Side-chain replacements in a nanobody against a HigA family antitoxin

Target, a HigA family addiction module antitoxin from an unclassified Caballeronia (possibly one domain of it): MQTHPARTPGTALKDLLEKNQLKQSEAAKKLEISEALLSLMIKDKARITTDMAVKIERVIGGSADQLVYPQLVADLAKAREAA

Starting nanobody: QVQLVESGGGSVQAGGSLRLSCAASGKGLRLLFVGWFRQAPGKEREGVAALFILTGNTYYADSVKGRFTVSLDNAKNTVYLQMNSLKPEDTALYYCAAVYAPPGYTSYDDGSYYWGQGTQVTVSA

Predicted starting complex, target first:
């Protein structure tokens, strides 16, 4: 159970890949997505959807919640600014 | 339409306790997530505690772990933040925020995002 997710969605994803000793090219192949999309997610330029977080958990490992929480925090912050 | 209403803020001496409430009723919507956030003057807003409704998983910032507890009362559709052993550095404006989805949906990708107005917590030395 995560008690203190202090990362953006992109940095959380990058840390997960590093922990699993995967290069971006290797991770993109495993996830069956383009390297471009993966790079955008790591840079916080593309949203990590819930479906993608579950796929990452299934294919690479970790917990989907470790990606979902920071993405929800980011989405909530964006919604507050738009209001 | 959803309105989140916080209550329970106030002033307390260090070592004291407060319980914040967030009335989180959503007409015809399913509550998926509630988070508590705080912002002190001159600081960025930070996540303090969160509850994932479907799994029951909770999250806490390191600065409040062991002192704060988030919980849900389903009968009242109210989420609580129990704050114990309060310190002056806990002084901040506290907000609840929530994610709702239409009935039958469990994905945050279909979610709608709501914030409360905030409630002030002041802890004096």
């Amino acid at each position: 159970m995560q008690t203190h997710p202090a990362r953006t969605p992109g940095t959380a994803l990058k840390d997960l890949l590093e922990k699993n000793q995967l290069k971006q090219s290797e991770a993109a192949k495993k996830l069956e997505i383009s390297e471009a999309l993966l790079s955008l997610m790591i840079k916080d330029k593309a949203r990590i959807t819930t479906d993608m977080a579950v796929k990452i958990e299934r294919v690479i490992g970790g917990s989907a919640d470790q990606l979902v929480y920071p993405q929800l925090v980011a989405d909530l912050a964006k919604a507050r600014e738009a209001a | 339409q959803v309105q989140l209403v916080e209550s329970g803020g106030g002033s307390v001496q260090a070592g004291g306790s407060l319980r914040l409430s967030c009335a989180a009723s959503g007409k015809g919507l399913r509550l998926l997530f509630v988070g508590w956030f705080r912002q002190a003057p001159g600081k960025e807003r930070e996540g303090v505690a969160a509850l994932f409704i479907l799994t029951g998983n909770t999250y806490y910032a390191d600065s409040v772990k062991g002192r704060f507890t988030v919980s849900l009362d389903n009968a009242k559709n109210t989420v609580y933040l129990q704050m114990n052993s309060l310190k002056p550095e806990d002084t901040a404006l506290y907000y609840c925020a929530a994610v709702y989805a239409p009935p039958g949906y469990t994905s945050y990708d279909d979610g709608s995002y709501y914030w409360g107005q905030g409630t002030q917590v002041t802890v004096s030395a």

The site was mostly helical. The nanobody's CDR1 and CDR2 met the target's Asp65, Val68, Tyr69, Leu72 and Leu76. CDR3 reached from the target's Arg47–Thr50 stretch to Asp75 and Ala79, while framework residues covered its Val73, Leu76 and Arg80.

Numbering runs sequentially along each chain rather than by an antibody scheme, and all replacements are in the nanobody. Every structure was predicted, and the effects of replacements were inferred from modelled interfaces, not measured. Each design was built on the best so far, the current lead, and compared with it.

1. With A98I, S107T and D109S in CDR3, predicted affinity fell sharply. Asp109 had formed a salt bridge with the target's Arg47 and hydrogen bonds to its Thr50, whereas Ala98 and Ser107 only grazed the surface. No reliable pose emerged, but a short, neutral serine probably could not stand in for the carboxylate.

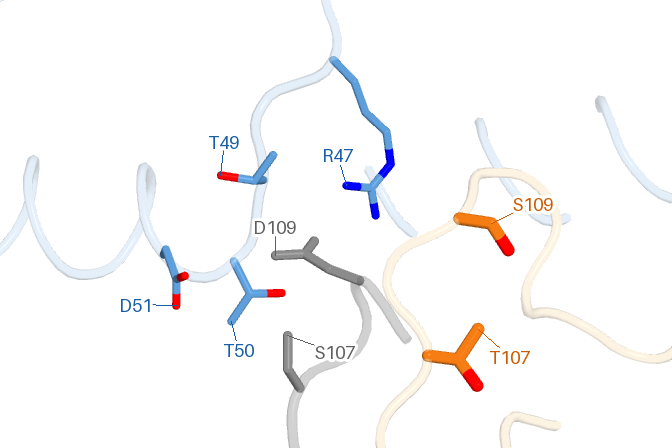
D109S and S107T near target Arg47, Thr49, Thr50 and Asp51, overlaid on the earlier pose, with old side chains gray, new ones orange and target residues blue. Throughout, dashed lines are the polar contacts of just the one model drawn; a bond that most other predictions lack is treated as absent in the text.

2. A98M, Y108L and Y113G, also in CDR3, gave a large predicted loss. Tyr108 had rested on the target's Val68 and Leu72, and Tyr113 had hydrogen-bonded to its Asp75 while covering Leu76 and Ala79. The new placement was uncertain, but losing both rings plausibly left this hydrophobic surface poorly covered.

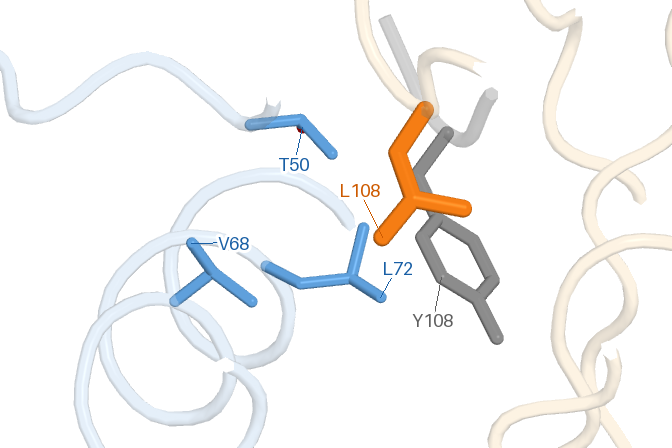
Y108L beside target Thr50, Val68 and Leu72.

3. Combining A50H and Y59M in CDR2 with Y113T sent computed binding far down. Ala50 and Tyr59 had both lain against the target's Tyr69. Threonine kept a hydroxyl at 113, though probably too close to the backbone to reach the target's Asp75. Without a trustworthy pose, the causes could not be separated.

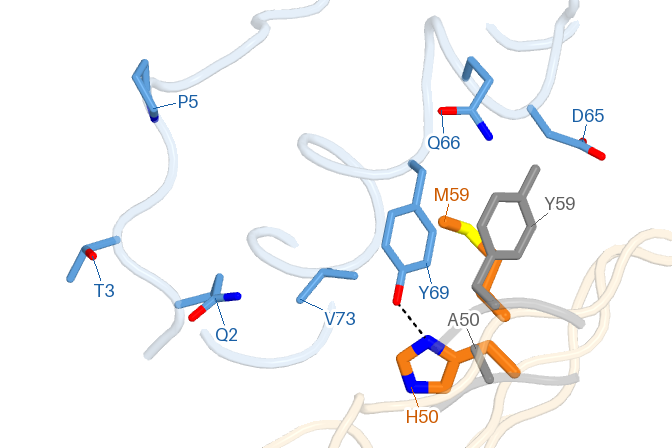
Y59M and A50H near target Gln2, Asp65 and Tyr69.

4. The design carrying S107L and Y113R was expected to be a much weaker binder. Arginine could in principle pair with the target's Asp75, but no dependable complex was modelled. It may have been a poor substitute for a ring over the target's Leu76, or leucine may have crowded its Thr50.

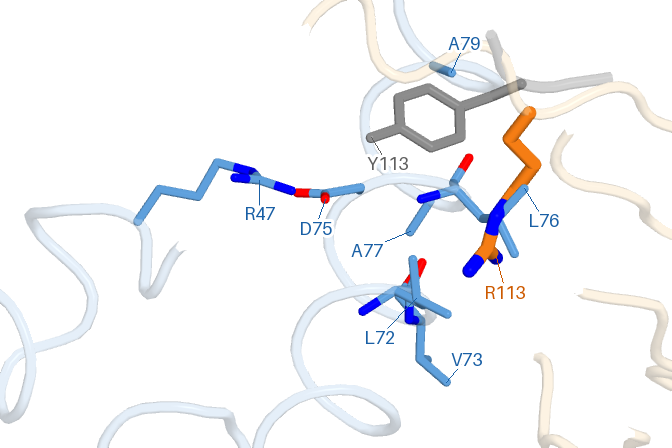
Y113R near target Asp75, Leu76 and Ala79, overlaid on the earlier pose.

5. After A50M, Y59K and S107F, predicted affinity dropped steeply. Two small residues near the target's Tyr69 and Thr50 became bulky, and a flexible cation displaced the ring that had touched its Gln2, Asp65 and Tyr69. Crowding or lost packing could be responsible, although the pose was too doubtful to tell.

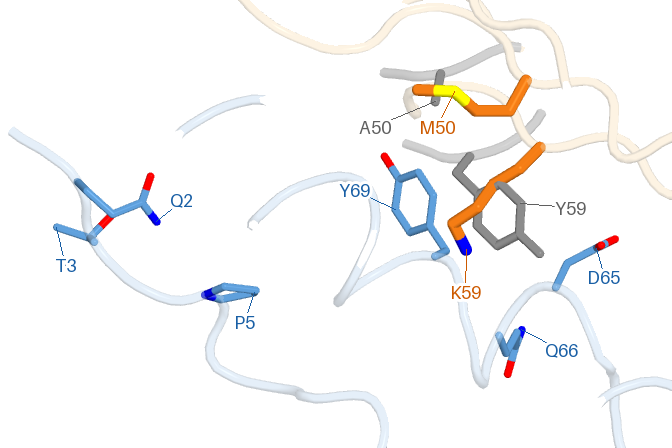
Y59K and A50M near target Gln2, Asp65 and Tyr69.

6. A50H, Y105S and D109E produced a clear predicted gain. His50 kept alanine's contact with the target's Tyr69 and added a hydrogen bond to it. Glu109, one carbon longer than aspartate, retained the hydrogen bonds to the target's Thr50. It lost the salt bridge to Arg47 but no longer sat near the target's like-charged Asp51, which may have eased repulsion. Position 105 made no lasting contact before or after. Elsewhere, the nanobody's Thr55 gained a hydrogen bond to the target's Asp65, while its Phe33 and Phe37 lost some packing. No one replacement could be credited, and all three entered the current lead.

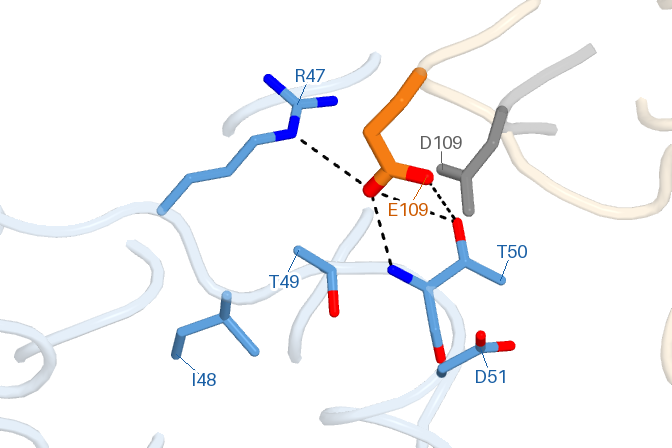
D109E beside target Arg47, Thr49, Thr50 and Asp51.

7. F52L, Y59W and Y113G made a design far inferior by the computed score, with no settled pose. In the current lead, CDR2's Phe52 lay against the target's Asp65 and Tyr69, while Tyr59 only brushed its Gln66. Leucine lacked a flat aromatic face, and glycine removed the side chain that met the target's Asp75 and Leu76; either could have mattered.

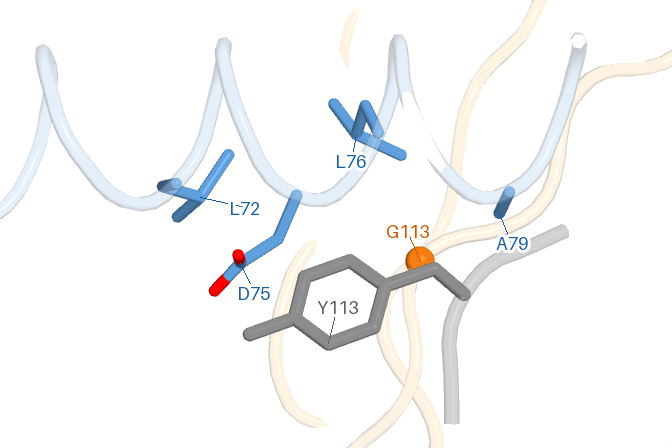
Y113G near target Leu72, Asp75, Leu76 and Ala79, overlaid on the earlier pose.

8. With N57K, Y108I and Y113N, computed binding went down heavily. CDR2's Asn57 had hydrogen-bonded to the target's Asp65, so lysine offered a complementary charge. However, both CDR3 tyrosines also shrank, probably giving up packing on the target's Val68, Leu72 and Leu76. The modelling could not place this design with confidence.

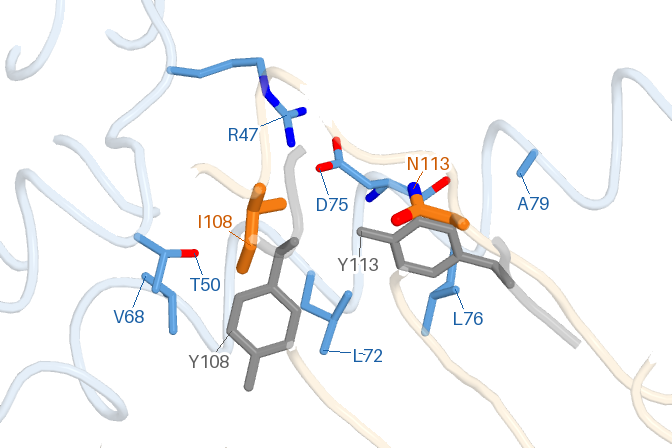
Y113N and Y108I near target Val68, Leu72, Asp75 and Leu76.

9. V99I, E109D and Y113F, all conservative, brought a large predicted loss. Val99 had touched the target's Leu72, and aspartate at 109 had been accommodated in the starting design. Phenylalanine kept the ring at 113 but could not hydrogen-bond to the target's Asp75. That hydroxyl may therefore matter, though it was not tested alone and the pose was unreliable.

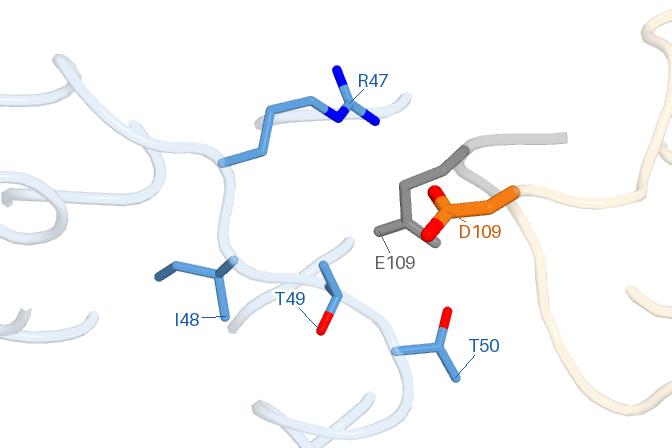
E109D beside target Arg47, Ile48, Thr49 and Thr50.

10. For F33Y in CDR1 together with F52Y, predicted affinity was far lower. Phe33 had contacted the target's Leu72, and Phe52 its Asp65 and Tyr69. Each replacement added only a hydroxyl, yet no convincing complex remained. Burying a polar group without a partner is costly, which may have applied at either position.

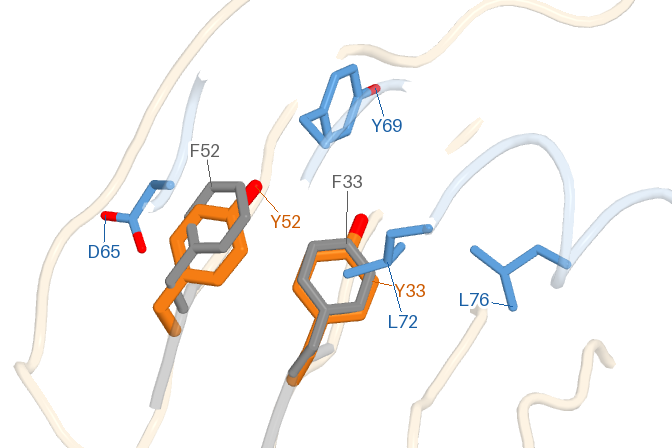
F52Y and F33Y near target Asp65, Tyr69, Leu72 and Leu76, overlaid on the earlier pose.

11. T106N and Y113L yielded what was expected to be a far weaker binder, of uncertain orientation. CDR3's Thr106 had hardly reached the target's Thr50, making position 113 the likelier cause. Leucine could offer hydrophobic surface to the target's Leu76, but no hydrogen bond to its Asp75.

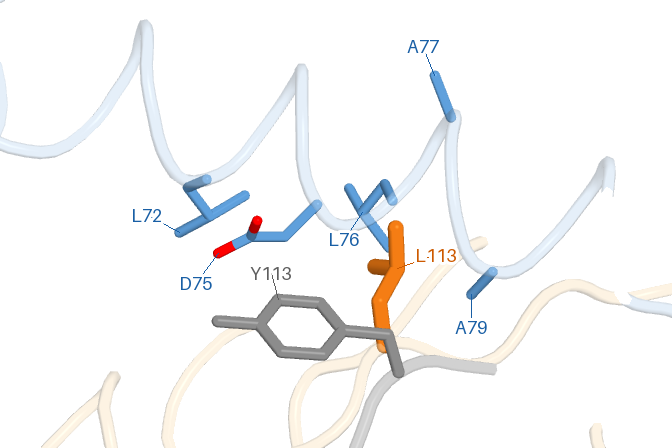
Y113L near target Leu72, Asp75 and Leu76, overlaid on the earlier pose.

12. F52K, T55I and N57D in CDR2 lowered computed binding greatly. All three original residues had contacted the target's Asp65, Thr55 and Asn57 through hydrogen bonds. Isoleucine has no side-chain donor, aspartate would face a like charge, and lysine removed the ring beside the target's Tyr69. These explanations remained inferences, since no firm pose was found.

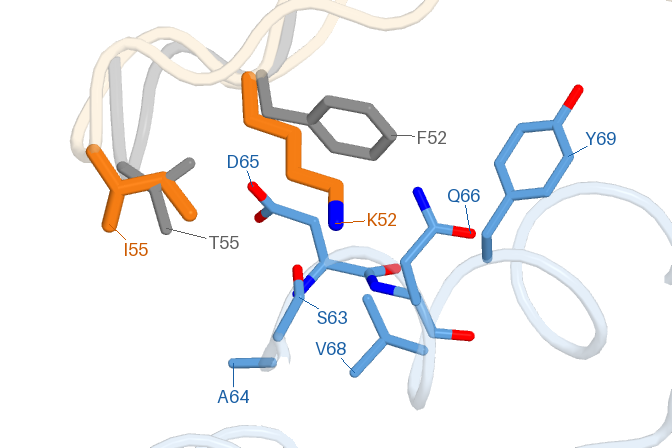
F52K and T55I near target Asp65, Val68 and Tyr69, overlaid on the earlier pose.

13. With H50A and N57S, predicted affinity plainly rose. Restoring alanine gave up the hydrogen bond to the target's Tyr69 but kept the packing. Ser57 preserved the hydrogen bond to the target's Asp65 and now also nestled against it. The nanobody's Phe33 regained the target's Tyr69 and Leu76, and Phe37 regained Val73, although Thr55, Val99 and Tyr108 each lost some packing. Smaller side chains may have let the aromatic residues settle closer. This design became the current lead, retaining Ser105 and Glu109.

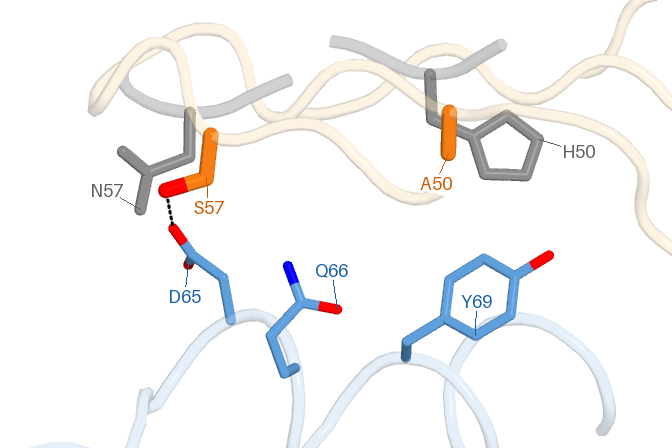
H50A and N57S beside target Asp65, Gln66 and Tyr69.

14. S107T and E109T led to a steep predicted loss and an ill-defined complex. Glu109 had rested on the target's Thr49 and hydrogen-bonded to both the backbone and side chain of Thr50. Threonine, like serine earlier, may have lacked the reach or charge for this, but S107T accompanied both and could have contributed.

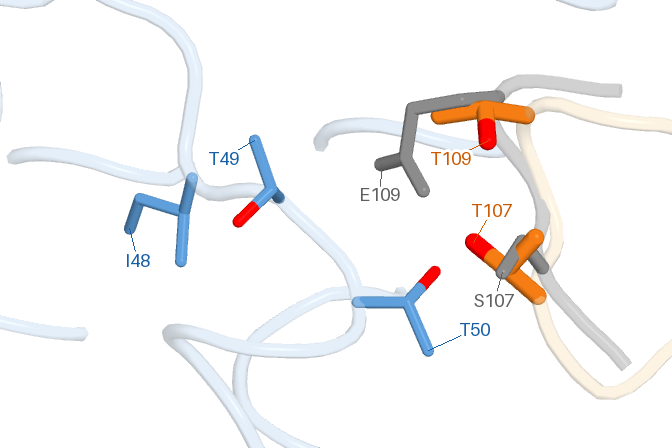
E109T and S107T near target Ile48, Thr49 and Thr50, overlaid on the earlier pose.

15. The pair F52Y and T55R was much inferior by the computed score. Phe52 now touched the target's Leu72 as well as Asp65 and Tyr69, and Thr55 hydrogen-bonded to that aspartate. Arginine offered a suitable charge but much more bulk. No pose was credible, though the recurrence of F52Y suggested that its hydroxyl might fit poorly.

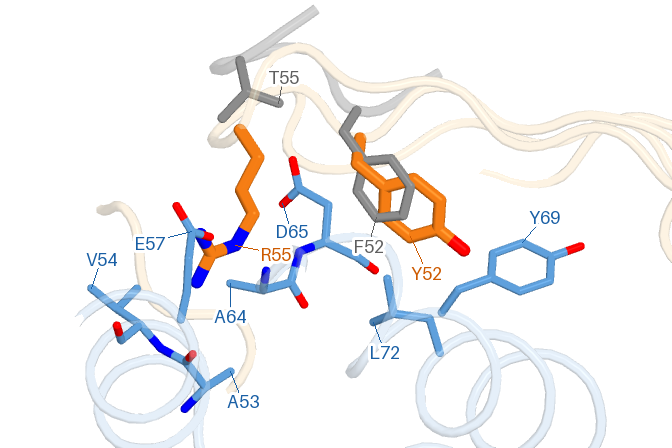
F52Y and T55R near target Glu57, Asp65, Tyr69 and Leu72, overlaid on the earlier pose.

16. Under F52H, A98M and E109Y, computed binding fell a long way. Histidine put a smaller, polar ring by the target's Tyr69 and Leu72, methionine enlarged a residue at the edge of its Leu76, and tyrosine removed the carboxylate serving its Thr50. The unresolved pose left each replacement's share unknown.

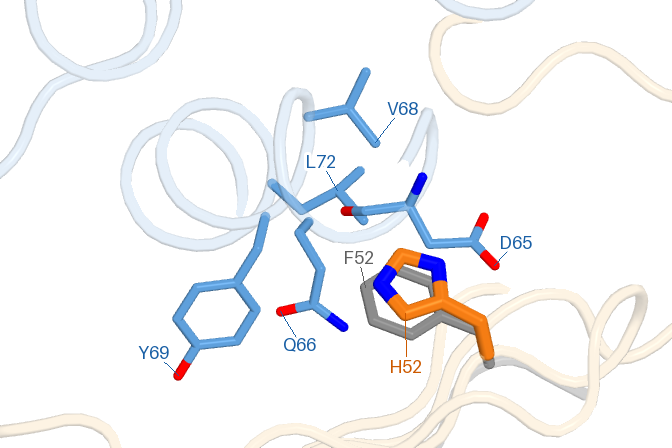
F52H near target Asp65, Tyr69 and Leu72, overlaid on the earlier pose.

17. A50S, F52I and S57N caused a large drop in predicted affinity. Asn57 had bonded to the target's Asp65 in earlier leads, so suspicion fell more on the other two: a polar serine against the target's Tyr69 and a branched isoleucine in place of the ring beside it. No secure pose was available to confirm this.

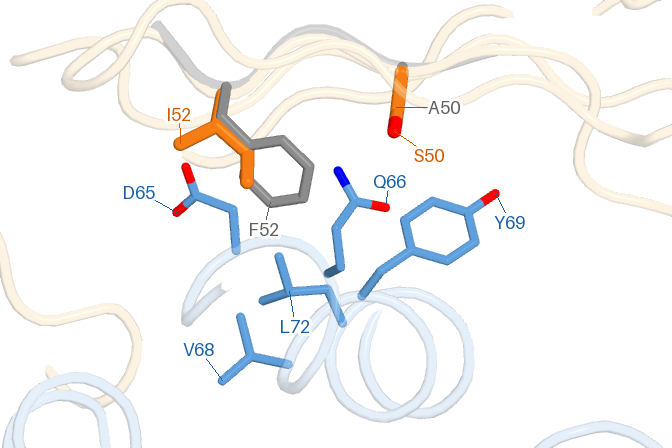
F52I and A50S near target Asp65, Tyr69 and Leu72, overlaid on the earlier pose.

Design 13 was the best overall. It differed from the start by N57S, Y105S and D109E and was expected to be a much stronger binder, with moderate confidence in its modelled interface.

Final nanobody: QVQLVESGGGSVQAGGSLRLSCAASGKGLRLLFVGWFRQAPGKEREGVAALFILTGSTYYADSVKGRFTVSLDNAKNTVYLQMNSLKPEDTALYYCAAVYAPPGSTSYEDGSYYWGQGTQVTVSA

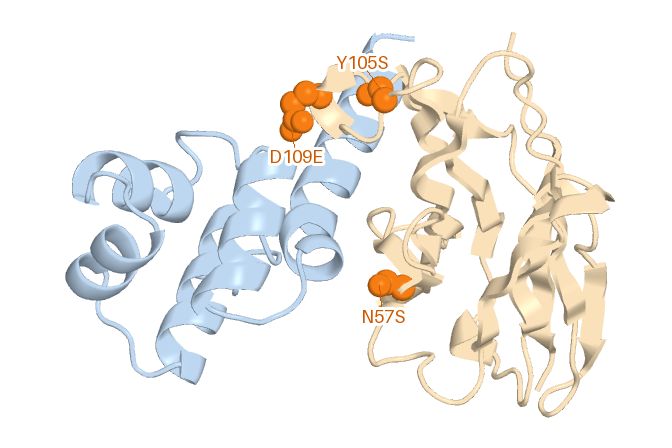
The final complex, with the target pale blue, the nanobody pale orange and side chains that differ from the start as orange spheres.

The predictions favored aromatic cover for the target's Val68, Tyr69, Leu72, Val73 and Leu76, supplied by the nanobody's Phe33, Phe37, Phe52, Tyr108, Tyr113 and Trp115, with small Ala50 alongside. Around this patch they favored compact hydrogen-bond donors at 55 and 57 for the target's Asp65, glutamate at 109 for its Thr50, and tyrosine at 113 to bond with Asp75 while covering Leu76. They disfavored designs that replaced Phe52, Tyr108 or Tyr113, removed the acid at 109, or enlarged Ala98 or Ser107. Because replacements always came in groups, these preferences are firmer for the combinations than for any single position.